Student: The target is DNA polymerase III subunit alpha, with this sequence: MNKTRLAYFEEDDVLHLVVSDDEEAGSVEVSPNITTELNNRGELIGIEILGASTFIRDSVLESVHAKILDLAKAKTA

The starting nanobody is: EVQLVESGGGLVQPGGSLTLSCAASGFIYRGGYRAWYRQAPGKKRELVAGILNSGNTKYMDSVKGRFTISRDNAKNSVYLQMNSLRAEDTAVYYCATYEISSVDDDSTVNPERLWGQGTLVTVSS

Structure prediction before any mutation:
Amino acid sequence: MNKTRLAYFEEDDVLHLVVSDDEEAGSVEVSPNITTELNNRGELIGIEILGASTFIRDSVLESVHAKILDLAKAKTA
Amino acid sequence: EVQLVESGGGLVQPGGSLTLSCAASGFIYRGGYRAWYRQAPGKKRELVAGILNSGNTKYMDSVKGRFTISRDNAKNSVYLQMNSLRAEDTAVYYCATYEISSVDDDSTVNPERLWGQGTLVTVSS
């Protein structure tokens, strides 16, 4: 199944975004806490995030702030 | 089916070293996050170290600099190198894993984990 799924471990604070069910052939660290998983064609199949609660909280706060500022607009991203 | 077998526990003096192994037998379809936990007598089970499929790691504060978690994906194995052992490290050590197949909806919090039977580490002088 090629539907994006999320796995989150609360105690460990680790998030795994599963983009594809393909077998992993490699990975690339894009930041100290974020790693991408790639198949044998170099296509993205997943994303792993350490310290996910802090990362998500900051992202959510930024998104809420942006929406408040953009209330005059009819669309959201 | 998947089975986890921990090994490498034993009796060691303070300051000593042990290497724990956790071998998975059977098929693992793209395993994700793996971790070592420990449970001392009369205490709750606690996370010791975790490792992502990518090799990125995290550790509890009391073991940082002394313990190293690693993995060998070709062998479906995870290791815990324990150095500079202390009496307070005495516990039964468990490994845990999960498979992405256990995430059968759009999202799962605390996906079902597979646990081993544990290996005893005793640090005594």

Tutor: All structures and binding outcomes here are computed predictions, with no experiment behind them.

Student: Numbering each chain sequentially, what does p.Asn53Arg in the binder's CDR2 do?

Tutor: Asn53 hydrogen-bonds to target Glu24 and Glu37 and, through its backbone, to Glu48. The variant ranks about the same, so the starting design remains the parent, the best design so far. Arginine keeps the backbone bond and forms salt bridges with Glu24 and Glu37, while binder Asp105 pairs with target Lys3. The cost of desolvating and ordering these charges may cancel the gain.

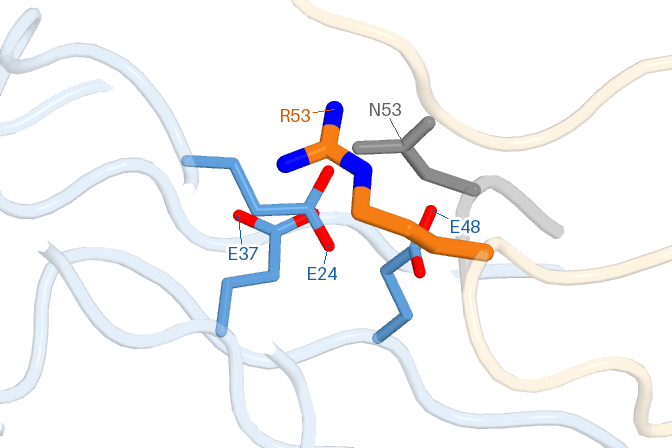
p.Asn53Arg, with the old side chain in gray, the new one in orange, and target Glu24, Glu37 and Glu48 in blue. Dashes in these pictures mark polar contacts in a single prediction; the text follows the consensus of the predictions, so the two can differ.

Student: What about p.Val109Lys in CDR3?

Tutor: Val109 rests against target Glu10. With lysine, the binder is predicted to bind more weakly. Although opposite charges might be expected to attract, the model gives no reliable placement, so contacts cannot explain the result.

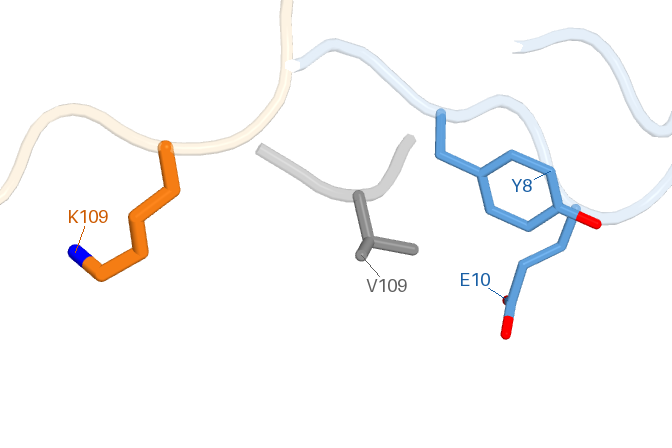
p.Val109Lys, overlaid on the parent's pose near target Tyr8 and Glu10.

Student: Back in CDR2, how does p.Asn53Ser fare?

Tutor: It replaces the same asparagine, bonded to target Glu24, Glu37 and Glu48. This step ranks better and becomes the parent. Serine trades the Glu37 bond for a side-chain bond to Glu48 and keeps the others. Nearby, binder Leu52 gains contact with target Thr35, and binder Asn56 with target Glu29 and Ser31. A shorter polar residue may let the loop settle closer.

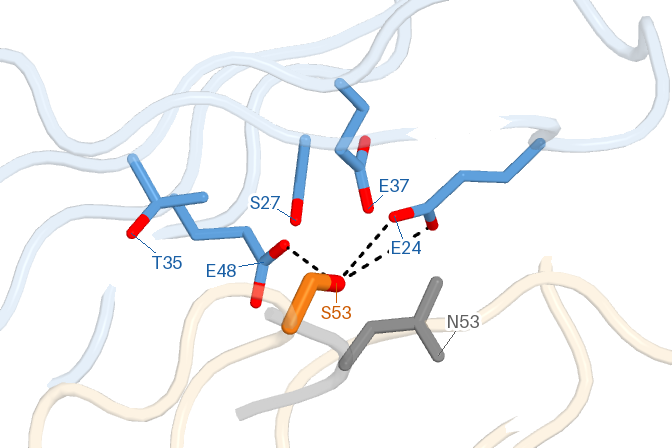
p.Asn53Ser among target Glu24, Ser27, Thr35, Glu37 and Glu48.

Student: And p.Val109Asn on that parent?

Tutor: Valine still lies against target Glu10. The substitution ranks worse. Its modeled arrangement is too uncertain to interpret, though this position may disfavor polar side chains.

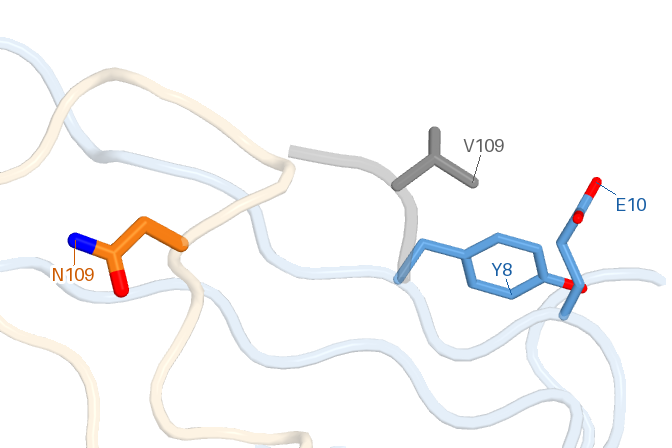
p.Val109Asn, superimposed on the parent's pose beside target Tyr8 and Glu10.

Student: What happens with p.Asn56Ser in CDR2?

Tutor: Asn56 touches target Glu29 and hydrogen-bonds to Thr35 and the backbone of Ser31 and Pro32. The serine variant is predicted to bind more tightly and is carried forward. Those contacts give way to a hydrogen bond with Glu29, and the backbone of binder Ser53 now bonds to target Ser27. The loop's fit along this target strand may matter more than the bonds given up.

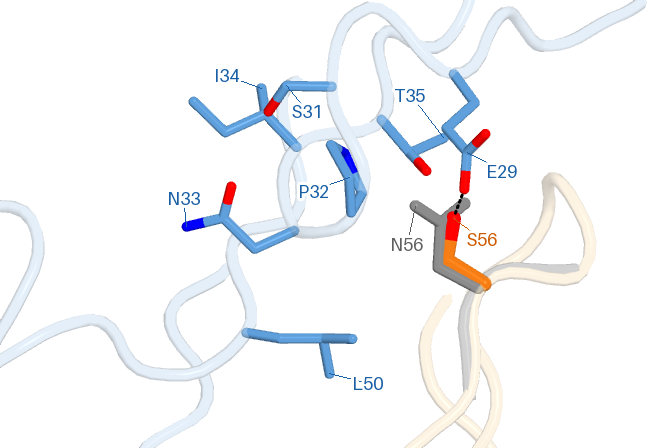
p.Asn56Ser with target residues including Glu29, Ser31, Pro32 and Thr35.

Student: In CDR1, what is the effect of p.Tyr29Asn?

Tutor: Tyr29 bonds to the backbone of target Asp21 in the starting design but has no persistent partner in the parent. The ranking is essentially unchanged, and the parent stays. Asparagine finds no lasting contact either, suggesting that this side chain contributes little.

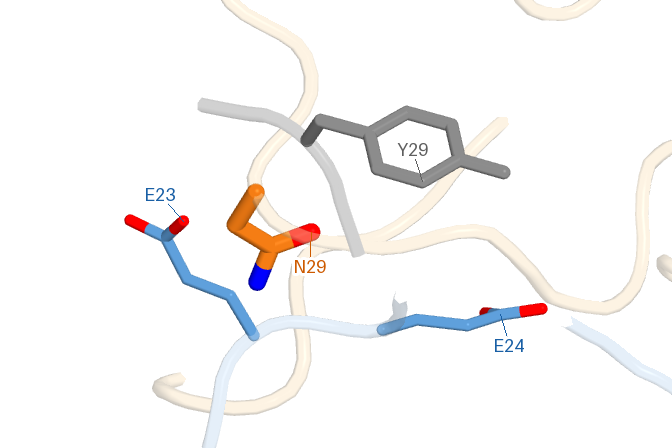
p.Tyr29Asn near target Glu23 and Glu24.

Student: How about p.Ile100His in CDR3?

Tutor: Ile100 sits against target Val18 and Asp21, with its backbone bonded to Arg5. Histidine ranks worse. It retains the packing but loses the Arg5 bond, and binder Arg30 loses its bonds to target Ser20, Glu37 and Ile45. New CDR1 contacts with target Glu23 and Glu24 apparently do not compensate. A polar ring may suit Val18 less well and disturb the neighboring network.

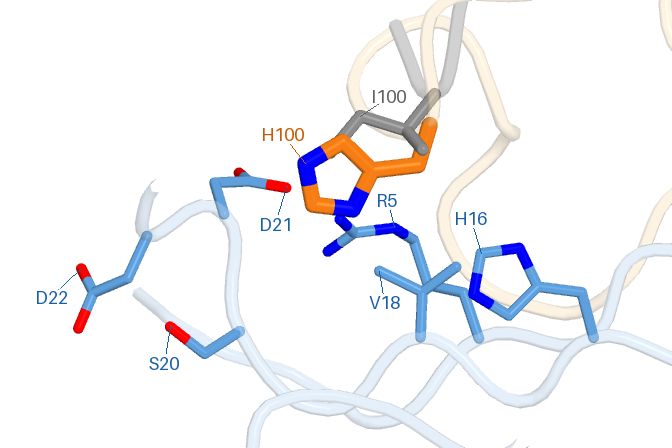
p.Ile100His with target residues including Arg5, Val18, Ser20 and Asp21.

Student: What does p.Gly32Tyr do in CDR1?

Tutor: Gly32 only grazes target Glu24, Glu37 and Glu48. The variant is predicted to bind more weakly. Tyrosine reaches target His16, but the bonds from binder Ser53 to target Glu24 and from binder Ile100 to target Arg5 disappear. Making room for the ring probably shifts the other loops.

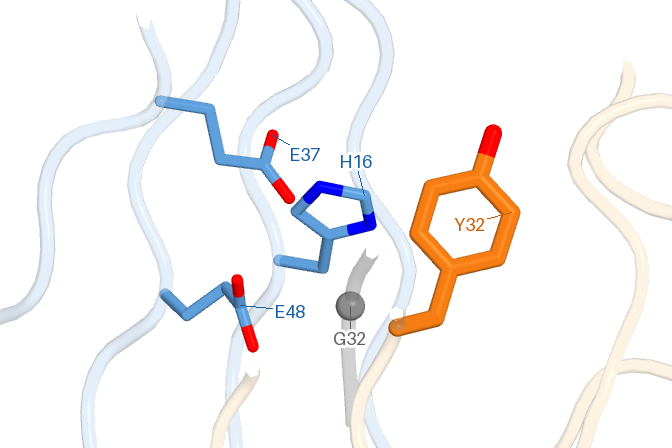
p.Gly32Tyr beside target His16, Glu37 and Glu48.

Student: And p.Val109Met?

Tutor: Again the original contact is with target Glu10. Methionine ranks level with the parent, so valine stays. The new side chain lies against both Tyr8 and Glu10 of the target. Alongside the lysine and asparagine results, this suggests that nonpolar character matters here more than exact shape.

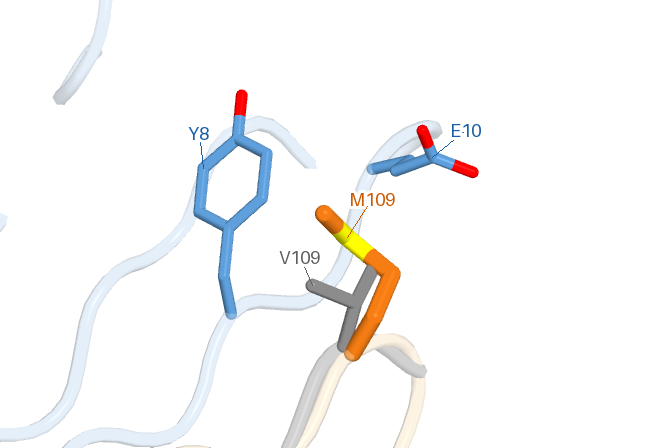
p.Val109Met next to target Tyr8 and Glu10.

Student: What follows from p.Leu52Pro in CDR2?

Tutor: Leu52 nestles among target Thr35, Glu48 and Leu50. This step ranks far worse. Proline keeps only the Leu50 contact. It probably covers too little of these strands, and its ring may also strain the binder's backbone.

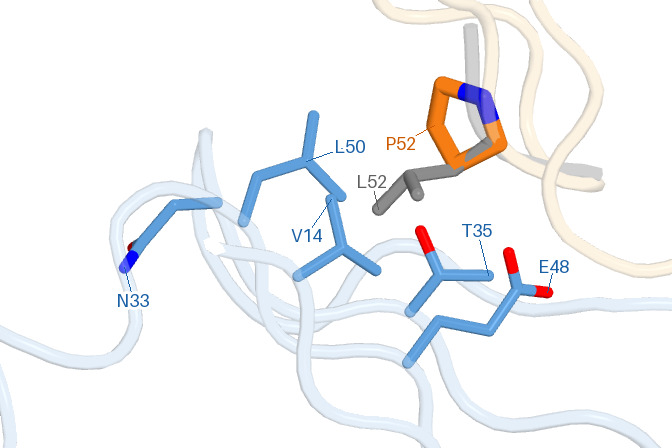
p.Leu52Pro facing target Val14, Asn33, Thr35, Glu48 and Leu50.

Student: And p.Leu52Phe at the same site?

Tutor: The leucine being replaced again touches target Thr35, Glu48 and Leu50. The variant is predicted to bind far more weakly, and no dependable arrangement emerges for it. Since proline also fares badly, the site seems to require leucine's size and shape, with hydrophobicity alone being insufficient.

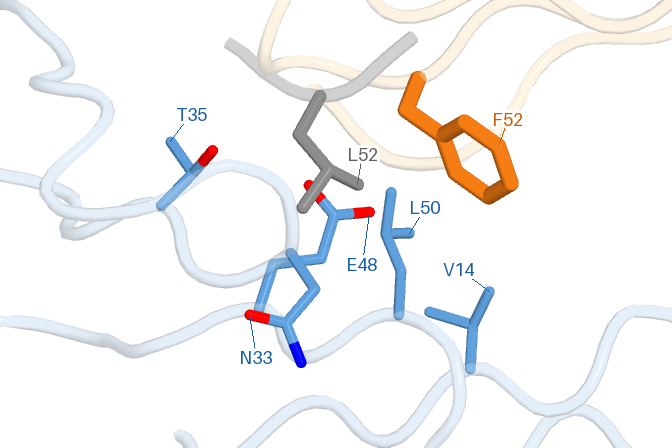
p.Leu52Phe with target Val14, Asn33, Thr35, Glu48 and Leu50.

Student: How does p.Tyr29Met compare with the parent?

Tutor: Tyr29 has no stable hold on the target there. The two rank about equally, and the parent is kept. Methionine is just as unengaged, so a flexible nonpolar chain seems to offer nothing extra.

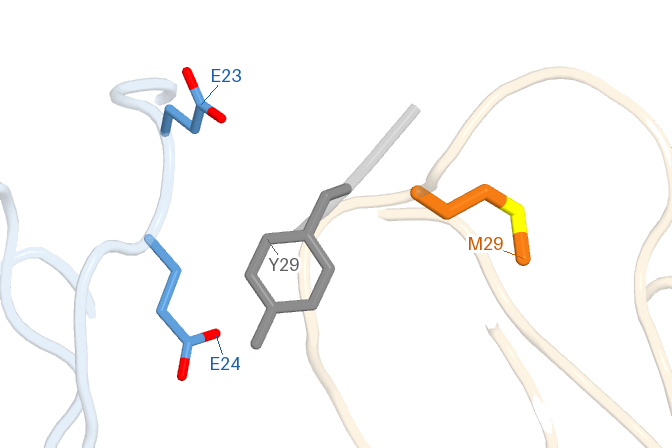
p.Tyr29Met near target Glu23 and Glu24.

Student: What about p.Ala35Gly in CDR1?

Tutor: Ala35 just brushes target Asp12. Predicted binding is about the same, so alanine remains. Glycine makes no consistent contact, while binder Tyr29 picks up contacts along target Asp21 to Glu23. These bring no net gain, and the methyl group appears dispensable.

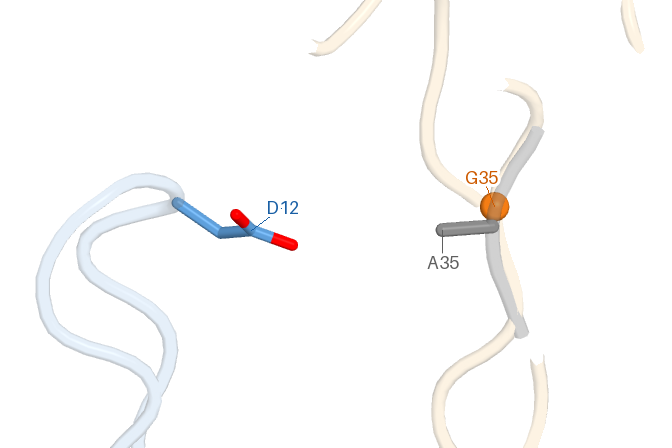
p.Ala35Gly beside target Asp12.

Student: What comes of p.Thr57Tyr in CDR2?

Tutor: Thr57 makes only glancing contact with target Leu50. The variant ranks alongside the parent and is not carried forward. Tyrosine also merely skims Leu50, so its added bulk probably lies outside the interface.

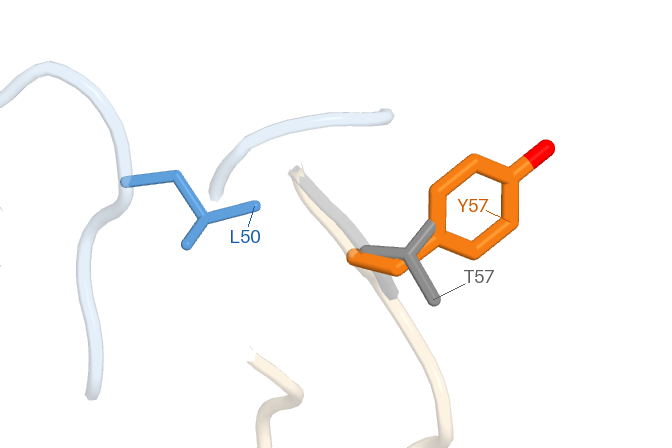
p.Thr57Tyr near target Leu50.

Student: And p.Tyr29Gln?

Tutor: The parent's tyrosine still lacks a regular partner. The ranking holds about steady, leaving the parent in place. Glutamine comes just within reach of target Asp21, and binder Asp106 loses its salt bridge to target Lys3. Neither that bridge nor side chain 29 appears decisive.

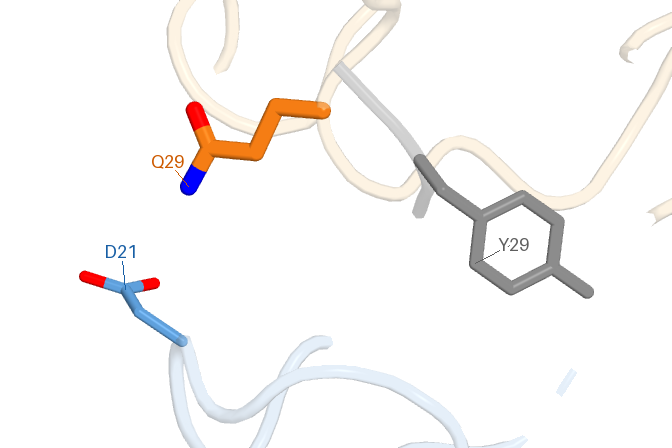
p.Tyr29Gln near target Asp21, with the parent overlaid on the variant's pose.

Student: Staying in CDR1, what does p.Tyr33Lys do?

Tutor: Tyr33 lies against target Asp12 and Val14, hydrogen-bonds to Asp12, and bonds through its backbone to Glu48. Lysine ranks far worse. The model cannot place it with confidence, but a flexible charged chain probably cannot replace a ring that covers Val14 while presenting a hydroxyl to Asp12.

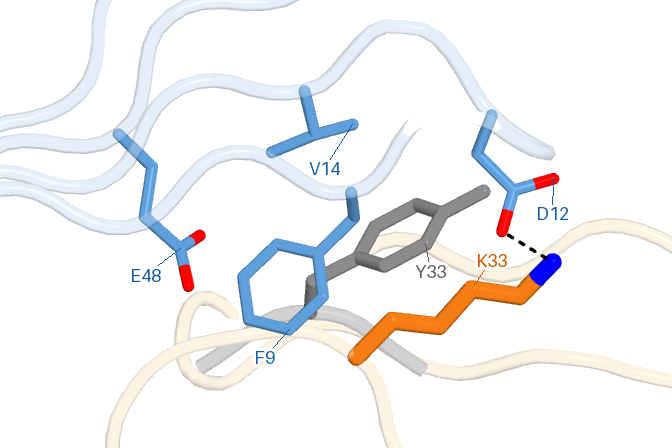
p.Tyr33Lys among target Phe9, Asp12, Val14 and Glu48.

Student: How does p.Lys58His in CDR2 turn out?

Tutor: Lys58 hydrogen-bonds to the backbone of target Asp12 and leans on Leu50. The variant is predicted to bind about as tightly, and lysine is retained. Histidine touches both residues without that bond, while binder framework residue Leu47 gains contact with target Glu11. The added packing may offset the lost bond.

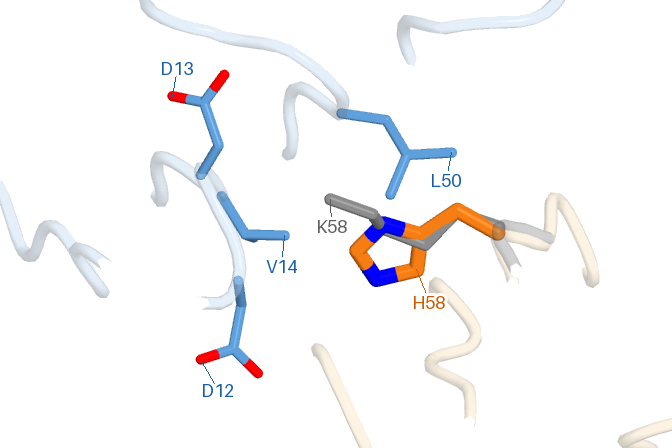
p.Lys58His with target Asp12, Asp13, Val14 and Leu50.

Student: What about p.Ser102Pro in CDR3?

Tutor: Ser102 has no sustained contact with the target. Proline ranks better, giving a new parent. It rests on target Asp21, and binder Arg30 gains a backbone bond to target His16, packing against Val18 and a salt bridge with Glu24. Binder Ser53, Ile100 and Val103 lose contacts with target Glu24, Arg5 and Ala7, respectively, the first two being hydrogen bonds. Proline may stiffen CDR3 in a shape that also helps seat Arg30.

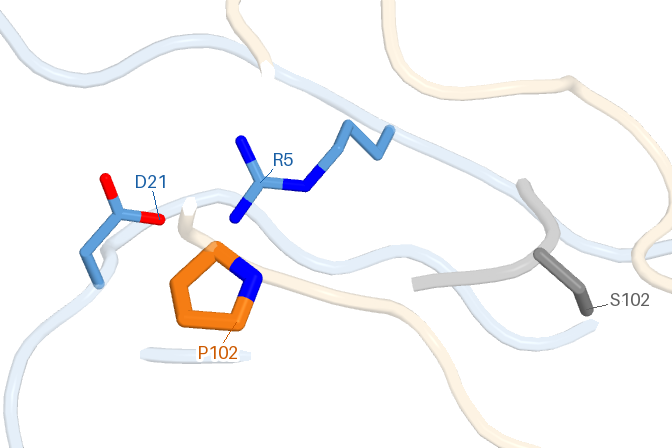
p.Ser102Pro near target Arg5 and Asp21, with the preceding parent overlaid on the variant's pose.

Student: And p.Tyr98Trp in the same loop?

Tutor: Tyr98 presses against target Phe9 and hydrogen-bonds to His16. With tryptophan, the binder is predicted to bind far more weakly. The Phe9 contact survives, but the His16 bond goes, as do binder Arg30's backbone bond to His16 and binder Ile100's contact with target Ala7. The missing hydroxyl and the larger ring may both contribute.

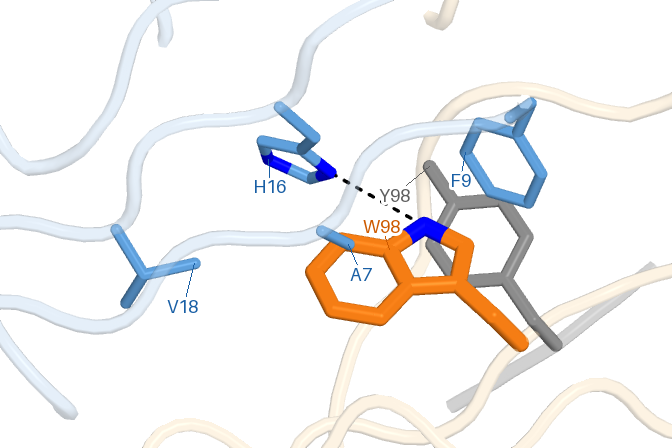
p.Tyr98Trp among target Ala7, Phe9, His16 and Val18.

Student: Which design ranks best overall?

Tutor: The one carrying p.Asn53Ser, p.Asn56Ser and p.Ser102Pro. It ranks far better than the starting design, and its interface is predicted with moderate confidence. Its sequence is: EVQLVESGGGLVQPGGSLTLSCAASGFIYRGGYRAWYRQAPGKKRELVAGILSSGSTKYMDSVKGRFTISRDNAKNSVYLQMNSLRAEDTAVYYCATYEISPVDDDSTVNPERLWGQGTLVTVSS

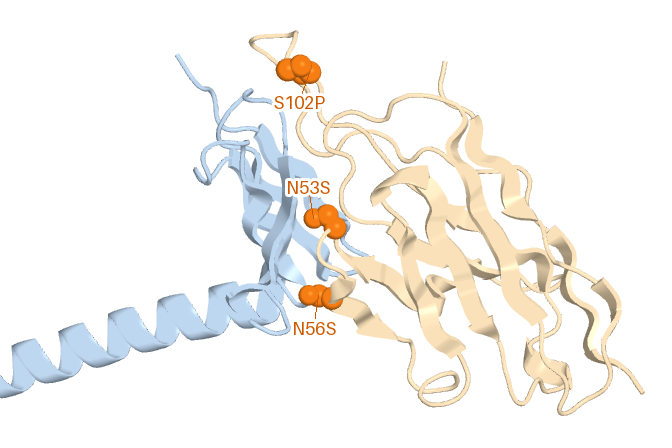
The whole final complex, with the target in pale blue, the binder in pale orange, and side chains that differ from the start as orange spheres.

Student: What does this target want from a binder?

Tutor: The predictions favor closely fitted side chains over the target's strands. On the binder, that means tyrosine at 33 for target Phe9, Asp12 and Val14; leucine at 52 for target Thr35, Glu48 and Leu50; tyrosine at 98 for target Phe9 and His16; and isoleucine at 100 for the patch around target Val18.

Around this core, they favor small polar serines at binder positions 53 and 56, proline at 102, glycine over tyrosine at 32, and nonpolar valine or methionine at 109. Binder Arg30 pairs with target Glu24 and Glu37, and binder Tyr37 and Arg113 engage target Asp12, though no substitution tests their importance. Binder positions 29, 35, 57 and 58 tolerate the replacements tried.

The predictions argue against reshaping the core residues, placing polar side chains at 109, or adding positive charge simply because an acidic target residue is close. On this surface, they favor fit over extra bulk or charge.